The target is the bacterial Mth938-like domain-containing protein.

Target sequence: MILSEDHSDATYQIQSVSAQAIKINNKTYSHSLIISPEKLIPDWHPTSLDTLTDEDLLLFLAFNTDIILLGTGARSIIPPTKKLACLLEKQFHIECMNTAAACRTYTLLISEGRKVVAGLII

Starting minibinder sequence: MTKDELIELFFKARLKMPNSSPEKIAEAVKKSLSKKQIESVKKKGKYYLFFLSTLFKKFYKLINQ

Computed backbone of the complex, before any changes:
Amino acid sequence: MILSEDHSDATYQIQSVSAQAIKINNKTYSHSLIISPEKLIPDWHPTSLDTLTDEDLLLFLAFNTDIILLGTGARSIIPPTKKLACLLEKQFHIECMNTAAACRTYTLLISEGRKVVAGLII
Amino acid sequence: MTKDELIELFFKARLKMPNSSPEKIAEAVKKSLSKKQIESVKKKGKYYLFFLSTLFKKFYKLINQ
Repeated sequence: MILSEDHSDATYQIQSVSAQAIKINNKTYSHSLIISPEKLIPDWHPTSLDTLTDEDLLLFLAFNTDIILLGTGARSIIPPTKKLACLLEKQFHIECMNTAAACRTYTLLISEGRKVVAGLII
Repeated sequence: MTKDELIELFFKARLKMPNSSPEKIAEAVKKSLSKKQIESVKKKGKYYLFFLSTLFKKFYKLINQ
């Protein structure tokens, strides 16, 4: 698997979200992505919850955060426990919600100084 | 009332009240909800992200008084 990583001296902030796109630090992204304050992966593989793999989820472990958010797309979907097992077996908790809610929760948590990573399916 | 709908209300309240304390924002959100909506959130409270955010924690405390 080959992924791009983007890094910035400025904190990655979500400026807006729509059904098809997310604006981050004045750039618009129309693909699923992983975002944290320090690192952005703009070409994350899943296009829906159904296409989400263990390999996709295990990328979150490289971010060294306290909080993992999953934006499940336009609709809020609760994944079966079996789908999240690779993280749960390692005692990582992941909070699932629709992508717009995940963007807003990310923004709130970084404003409170929390260490958060969000995987956002578009 | 869903978790996603409640998150939207908090976000909108923060935008309308940018200089207000978390306590005042939480009060404003509580006032905007019906008694039935508050009871729905109380019943679902353990499944919400209330423990992750200071604003959500203050709101959850307020509705459980």

All structures and binding effects described here are computed predictions, not measurements.

## Round 1: L52D

L52D puts an acidic side chain in place of a leucine in the binder's fourth helix. The starting design cannot be placed reliably on the target, so the leucine has no known partners. The variant comes out behind in the prediction. Its placement is also uncertain, leaving no contacts to explain why, and the starting design remains the current lead.

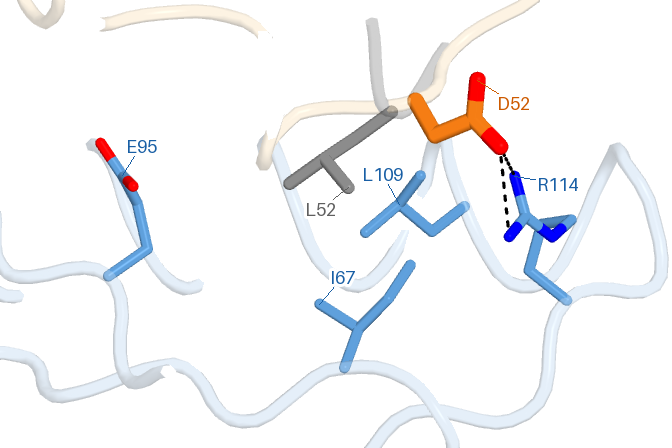
Binder substitution L52D, with the old side chain in gray, the new one in orange, and target residues I67, E95, L109 and R114 in blue. The close-ups each come from a single predicted structure, whose polar contacts are dashed; a bond that most other predictions lack is treated as absent in the text.

## Round 2: I7Q

In the binder's first helix, I7Q trades a hydrophobic isoleucine, whose contacts are unknown, for polar glutamine. Binding is predicted to be weaker. No dependable arrangement of the two proteins emerges to suggest a cause.

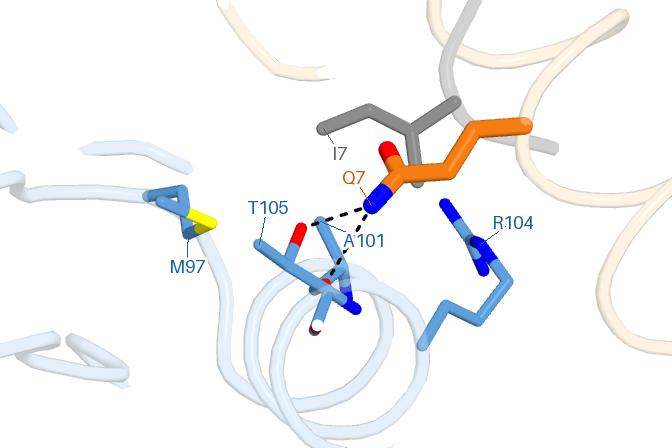
I7Q with target residues M97, A101, R104 and T105.

## Round 3: I7L

I7L changes the same isoleucine to leucine, keeping its size and greasiness but moving the branch point. This design also falls behind the current lead in the prediction, and its position stays unresolved. Hydrophobicity alone may not be enough here.

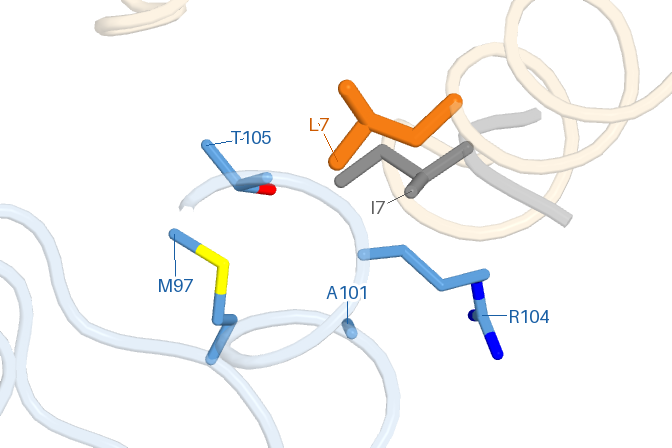
I7L with target residues M97, A101, R104 and T105.

## Round 4: E8H

E8H replaces a glutamate in the binder's first helix, again without assignable partners, with a mostly neutral histidine ring. The result is predicted to bind more weakly. With no trustworthy complex, the reason remains open.

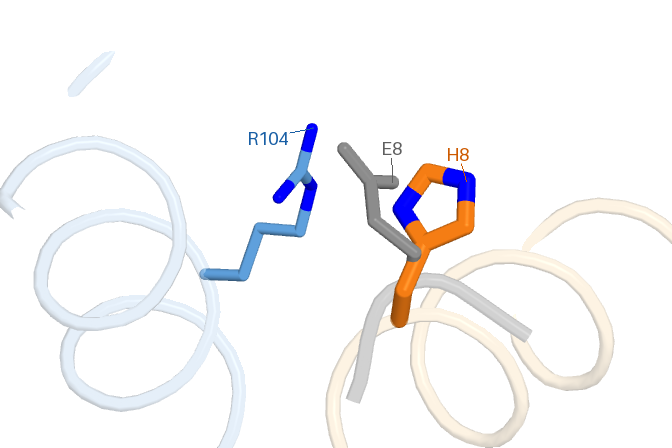
E8H with target residue R104.

## Round 5: F56R

In the binder's fifth helix, F56R exchanges an aromatic ring of undetermined role for a long, positively charged side chain. The prediction puts it behind the current lead. The binder still has no settled position, so contacts cannot account for the loss.

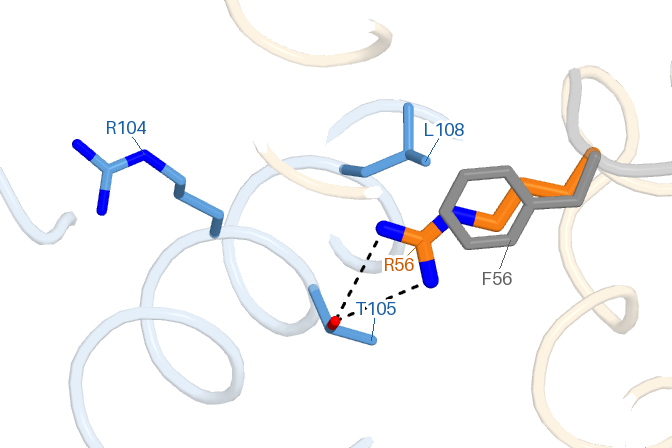
F56R with target residues R104, T105 and L108.

## Round 6: I7T

I7T returns to the binder's I7, whose partners are still unknown. Threonine branches at the same carbon but is smaller and carries a hydroxyl. Predicted binding weakens, again without a clear docking arrangement. Taken with glutamine and leucine, this suggests that both the shape and the nonpolar character of isoleucine matter.

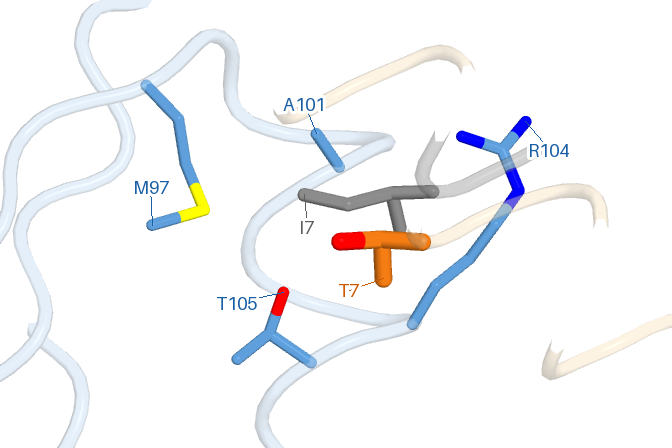
I7T with target residues M97, A101, R104 and T105.

## Round 7: F11Y

F11Y adds a hydroxyl to a phenylalanine in the binder's first helix that has no established contacts. The variant comes out ahead in the prediction and becomes the current lead.

The binder now has a defined position, with Y11 resting against the target's R104 and T107. Tyrosine keeps a flat ring while adding a polar tip, which plausibly suits these polar neighbors, although no hydrogen bond from it is modelled.

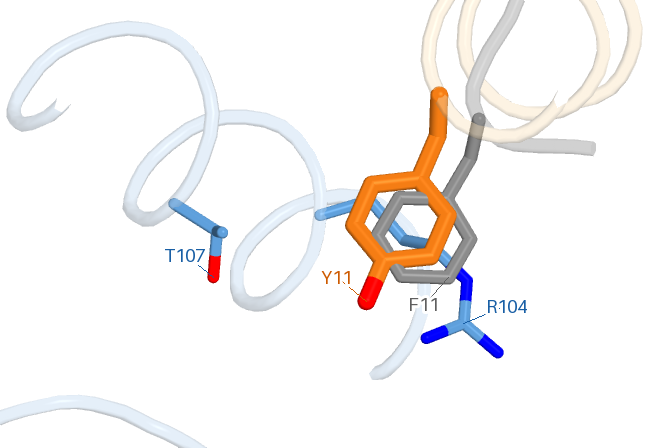
F11Y with target residues R104 and T107.

## Round 8: I7T with Y11

I7T is now applied to the design carrying Y11, where the binder's I7 lies against the target's A101. This variant is predicted to bind much more weakly, and it can no longer be placed reliably. The likely explanation is that isoleucine fills a small hydrophobic contact that the shorter, more polar threonine cannot maintain.

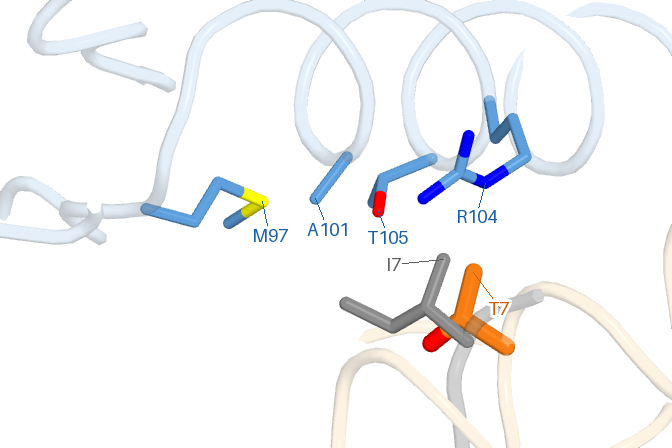
I7T with target residues M97, A101, R104 and T105.

## Round 9: L55K

L55K introduces lysine into the binder's fifth helix, where L55 makes a backbone hydrogen bond to the target's E112. The design falls behind in the prediction, and its docking becomes uncertain. A positive charge near glutamate might look attractive, but the existing bond needs no charged side chain. Leucine may instead help hold this stretch of backbone in position.

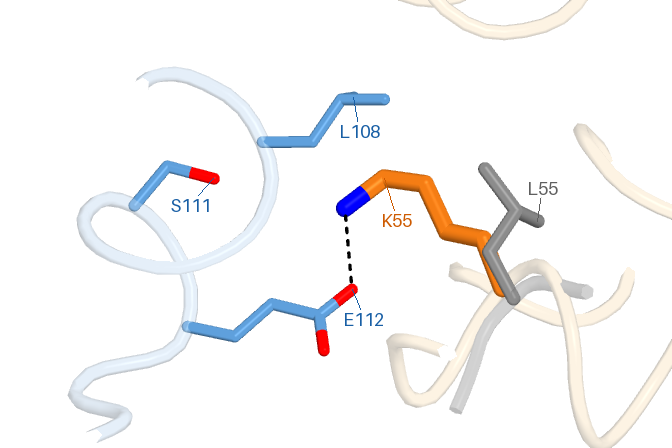
L55K with target residues L108, S111 and E112.

## Round 10: D4E

D4E lengthens an acidic side chain in the binder's first helix by one carbon. The aspartate hydrogen-bonds to the target's S76 and N98 and touches A101. The new design is predicted to bind much more tightly, so E4 joins Y11 in the current lead.

Glutamate keeps the S76 bond and the A101 contact, gives up the N98 bond, and reaches the target's M97. Elsewhere, binder I7 also meets M97, and binder L52 meets target E95. The extra reach probably lets the whole binder settle more snugly, outweighing the lost hydrogen bond.

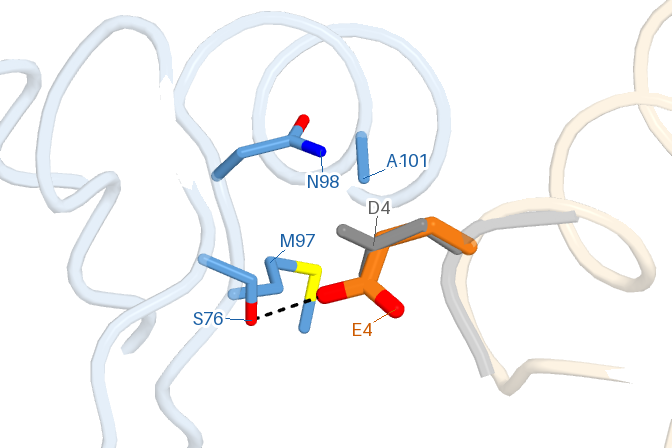
D4E with target residues S76, M97, N98 and A101.

## Round 11: K3F

K3F places an aromatic ring in the binder's first helix. The lysine it replaces forms a salt bridge with the target's E95 and a hydrogen bond to the backbone of C96. In the prediction, the variant comes out behind.

F3 leans against the target's M97 but can make neither polar interaction. Binder I7 also loses touch with target M97, as does binder L52 with target E95. A new hydrophobic contact seems poor compensation for lysine's anchoring.

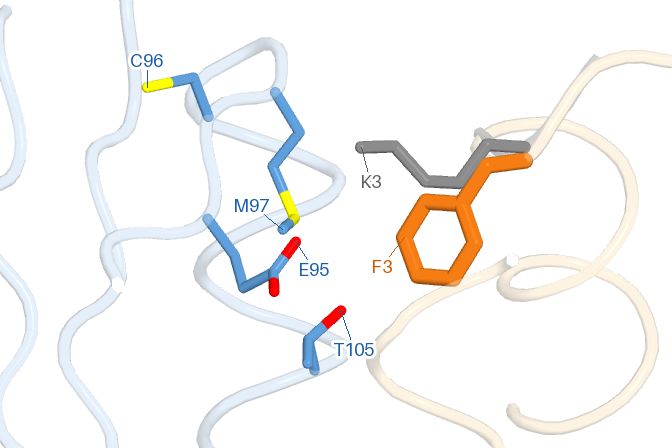
K3F with target residues E95, C96, M97 and T105.

## Round 12: E4M

E4M substitutes uncharged methionine for the binder glutamate that bonds to the target's S76 and sits against M97 and A101. Predicted binding is far weaker, and the complex loses its defined arrangement. Methionine offers length without a carboxylate, whereas aspartate offers the carboxylate with less length. This position appears to favor having both.

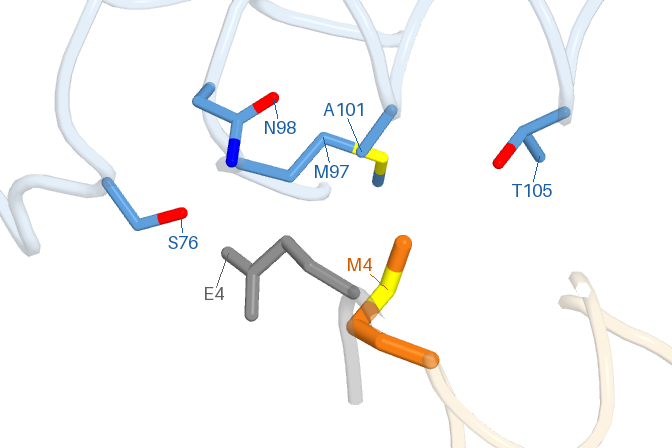
E4M with target residues S76, M97, N98, A101 and T105.

## Round 13: T54Y

T54Y enlarges a residue in the binder's fifth helix that makes a backbone hydrogen bond to the target's E112. The design ends up behind the current lead in the prediction. Y54 keeps that bond and adds packing against E112, but binder L52 loses its contact with target E95. The bulky ring may nudge the neighboring helix out of place.

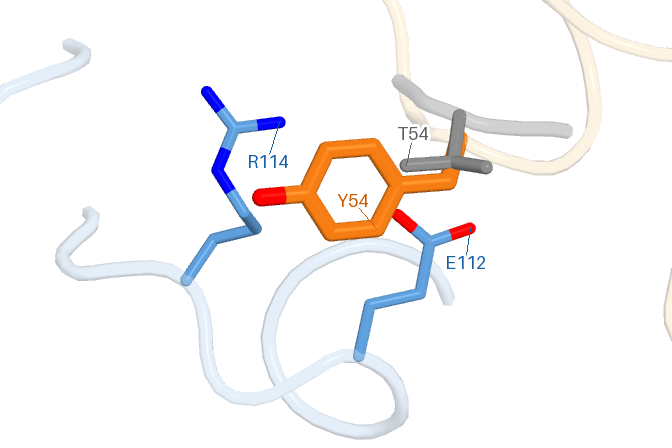
T54Y with target residues E112 and R114.

## Round 14: F10A

F10A trims a phenylalanine side chain in the binder's first helix to a methyl group. The ring only grazes the target's L108. Tighter binding is predicted, and A10 is carried forward with E4 and Y11.

Alanine likewise just brushes L108, so the contacts do not explain the gain. One possibility is that the ring adds little, while alanine's strong preference for helices steadies the segment.

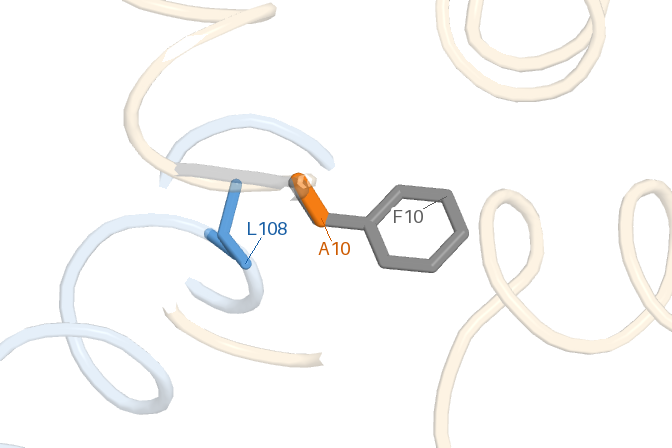
F10A with target residue L108.

## Round 15: K3Y

K3Y puts tyrosine in place of the binder lysine that pairs with the target's E95 and bonds to the C96 backbone. This variant is predicted to bind more weakly.

Y3 lies against E95 and hydrogen-bonds to it. Binder R14 also gains a hydrogen bond to target S111, and binder L49 a contact with target T105. As with phenylalanine, however, the salt bridge and backbone bond are gone, which suggests that they are worth more than the additions.

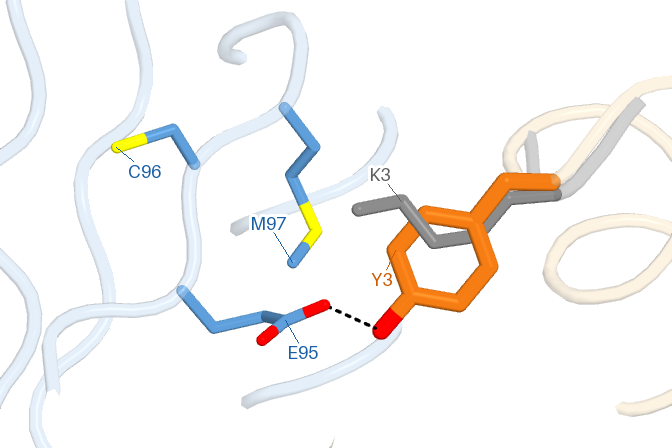
K3Y with target residues E95, C96 and M97.

## Round 16: T54G

T54G removes the side chain from the binder's T54, which engages the target's E112 through a backbone hydrogen bond. The prediction leaves this design far behind the current lead.

The bond survives, so the contacts offer no explanation. Flexible glycine may loosen the fifth helix. Given the tyrosine result, a compact side chain seems to suit this spot better than a bulky one or none.

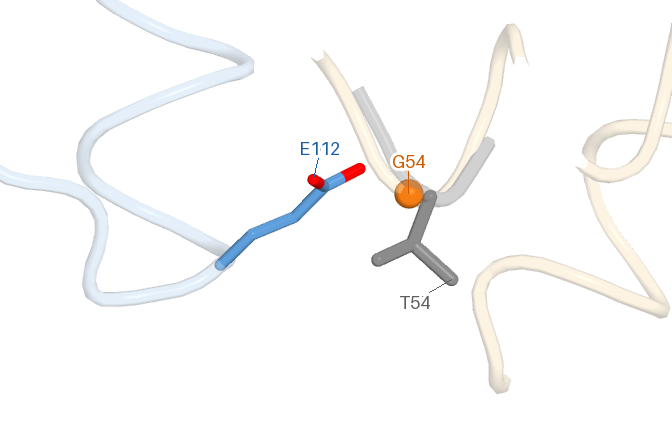
T54G with target residue E112.

## Round 17: L52W

L52W brings tryptophan into the binder's fourth helix. The leucine nestles against the target's I67 and E95 and makes a backbone hydrogen bond to R114. The variant comes out behind in the prediction.

W52 retains the I67 contact and the R114 bond, but touches the target's D66 instead of E95. The larger ring probably fits this space less well. Aspartate also falls behind here, consistent with a preference for a medium-sized hydrophobic residue.

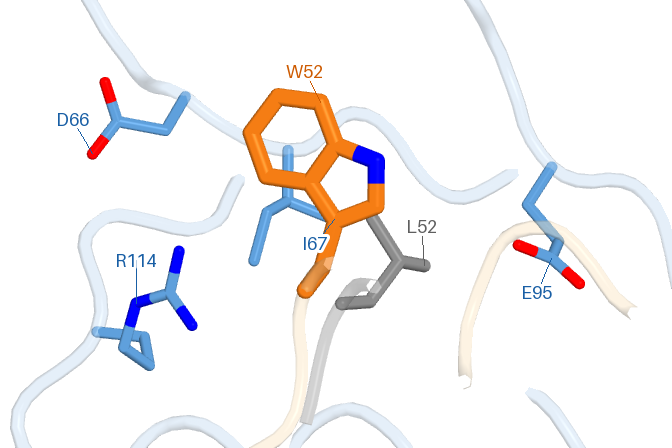
L52W with target residues D66, I67, E95 and R114.

## What this target wants from a binder

The best design overall combines D4E, F10A and F11Y. It comes out far ahead of the starting design in the prediction, with a confidently modelled interface.

Final sequence: MTKEELIELAYKARLKMPNSSPEKIAEAVKKSLSKKQIESVKKKGKYYLFFLSTLFKKFYKLINQ

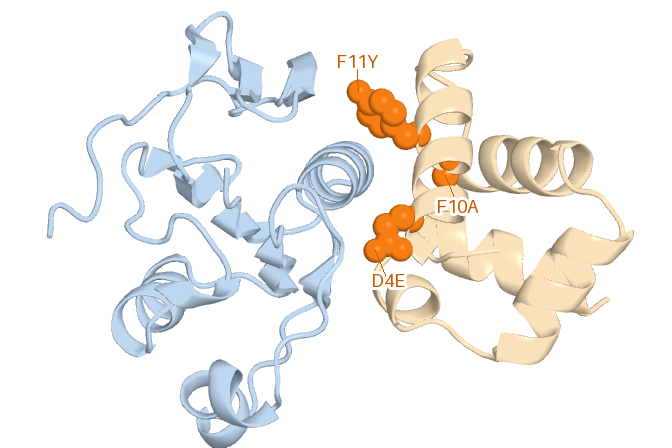
The final complex, with the target in pale blue, the binder in pale orange, and side chains that differ from the start as orange spheres.

The predictions favor a binder that grips with two regions. One is its first helix. Position 3 prefers lysine, which engages the target's E95 and the C96 backbone, and position 4 prefers glutamate, which bonds to target S76 while touching A101. Isoleucine at position 7 fits against the target's M97 and R104, and tyrosine at position 11 against R104 and T107. Binder E8 and R14 add contacts with target R104 and L108, respectively, while the peripheral position 10 does better with alanine than with phenylalanine.

The other region spans the binder's fourth and fifth helices. Y48 meets the target's H93 and E95, a medium-sized leucine at position 52 covers target I67 and E95, and binder F56 rests on target L108. Much of the polar recognition here uses the backbone: binder L52 bonds to target R114, and binder T54 and L55 to target E112, which also accepts a hydrogen bond from binder S53 in the connecting loop. Compact threonine at 54 and nonpolar leucine at 55 probably support that geometry.

The predictions argue against trading the charges at binder positions 3 and 4 for aromatic or greasy groups, reshaping I7, or putting histidine at 8. They also disfavor the charged residues tried at 52, 55 and 56, large rings at 52 and 54, and especially glycine at 54.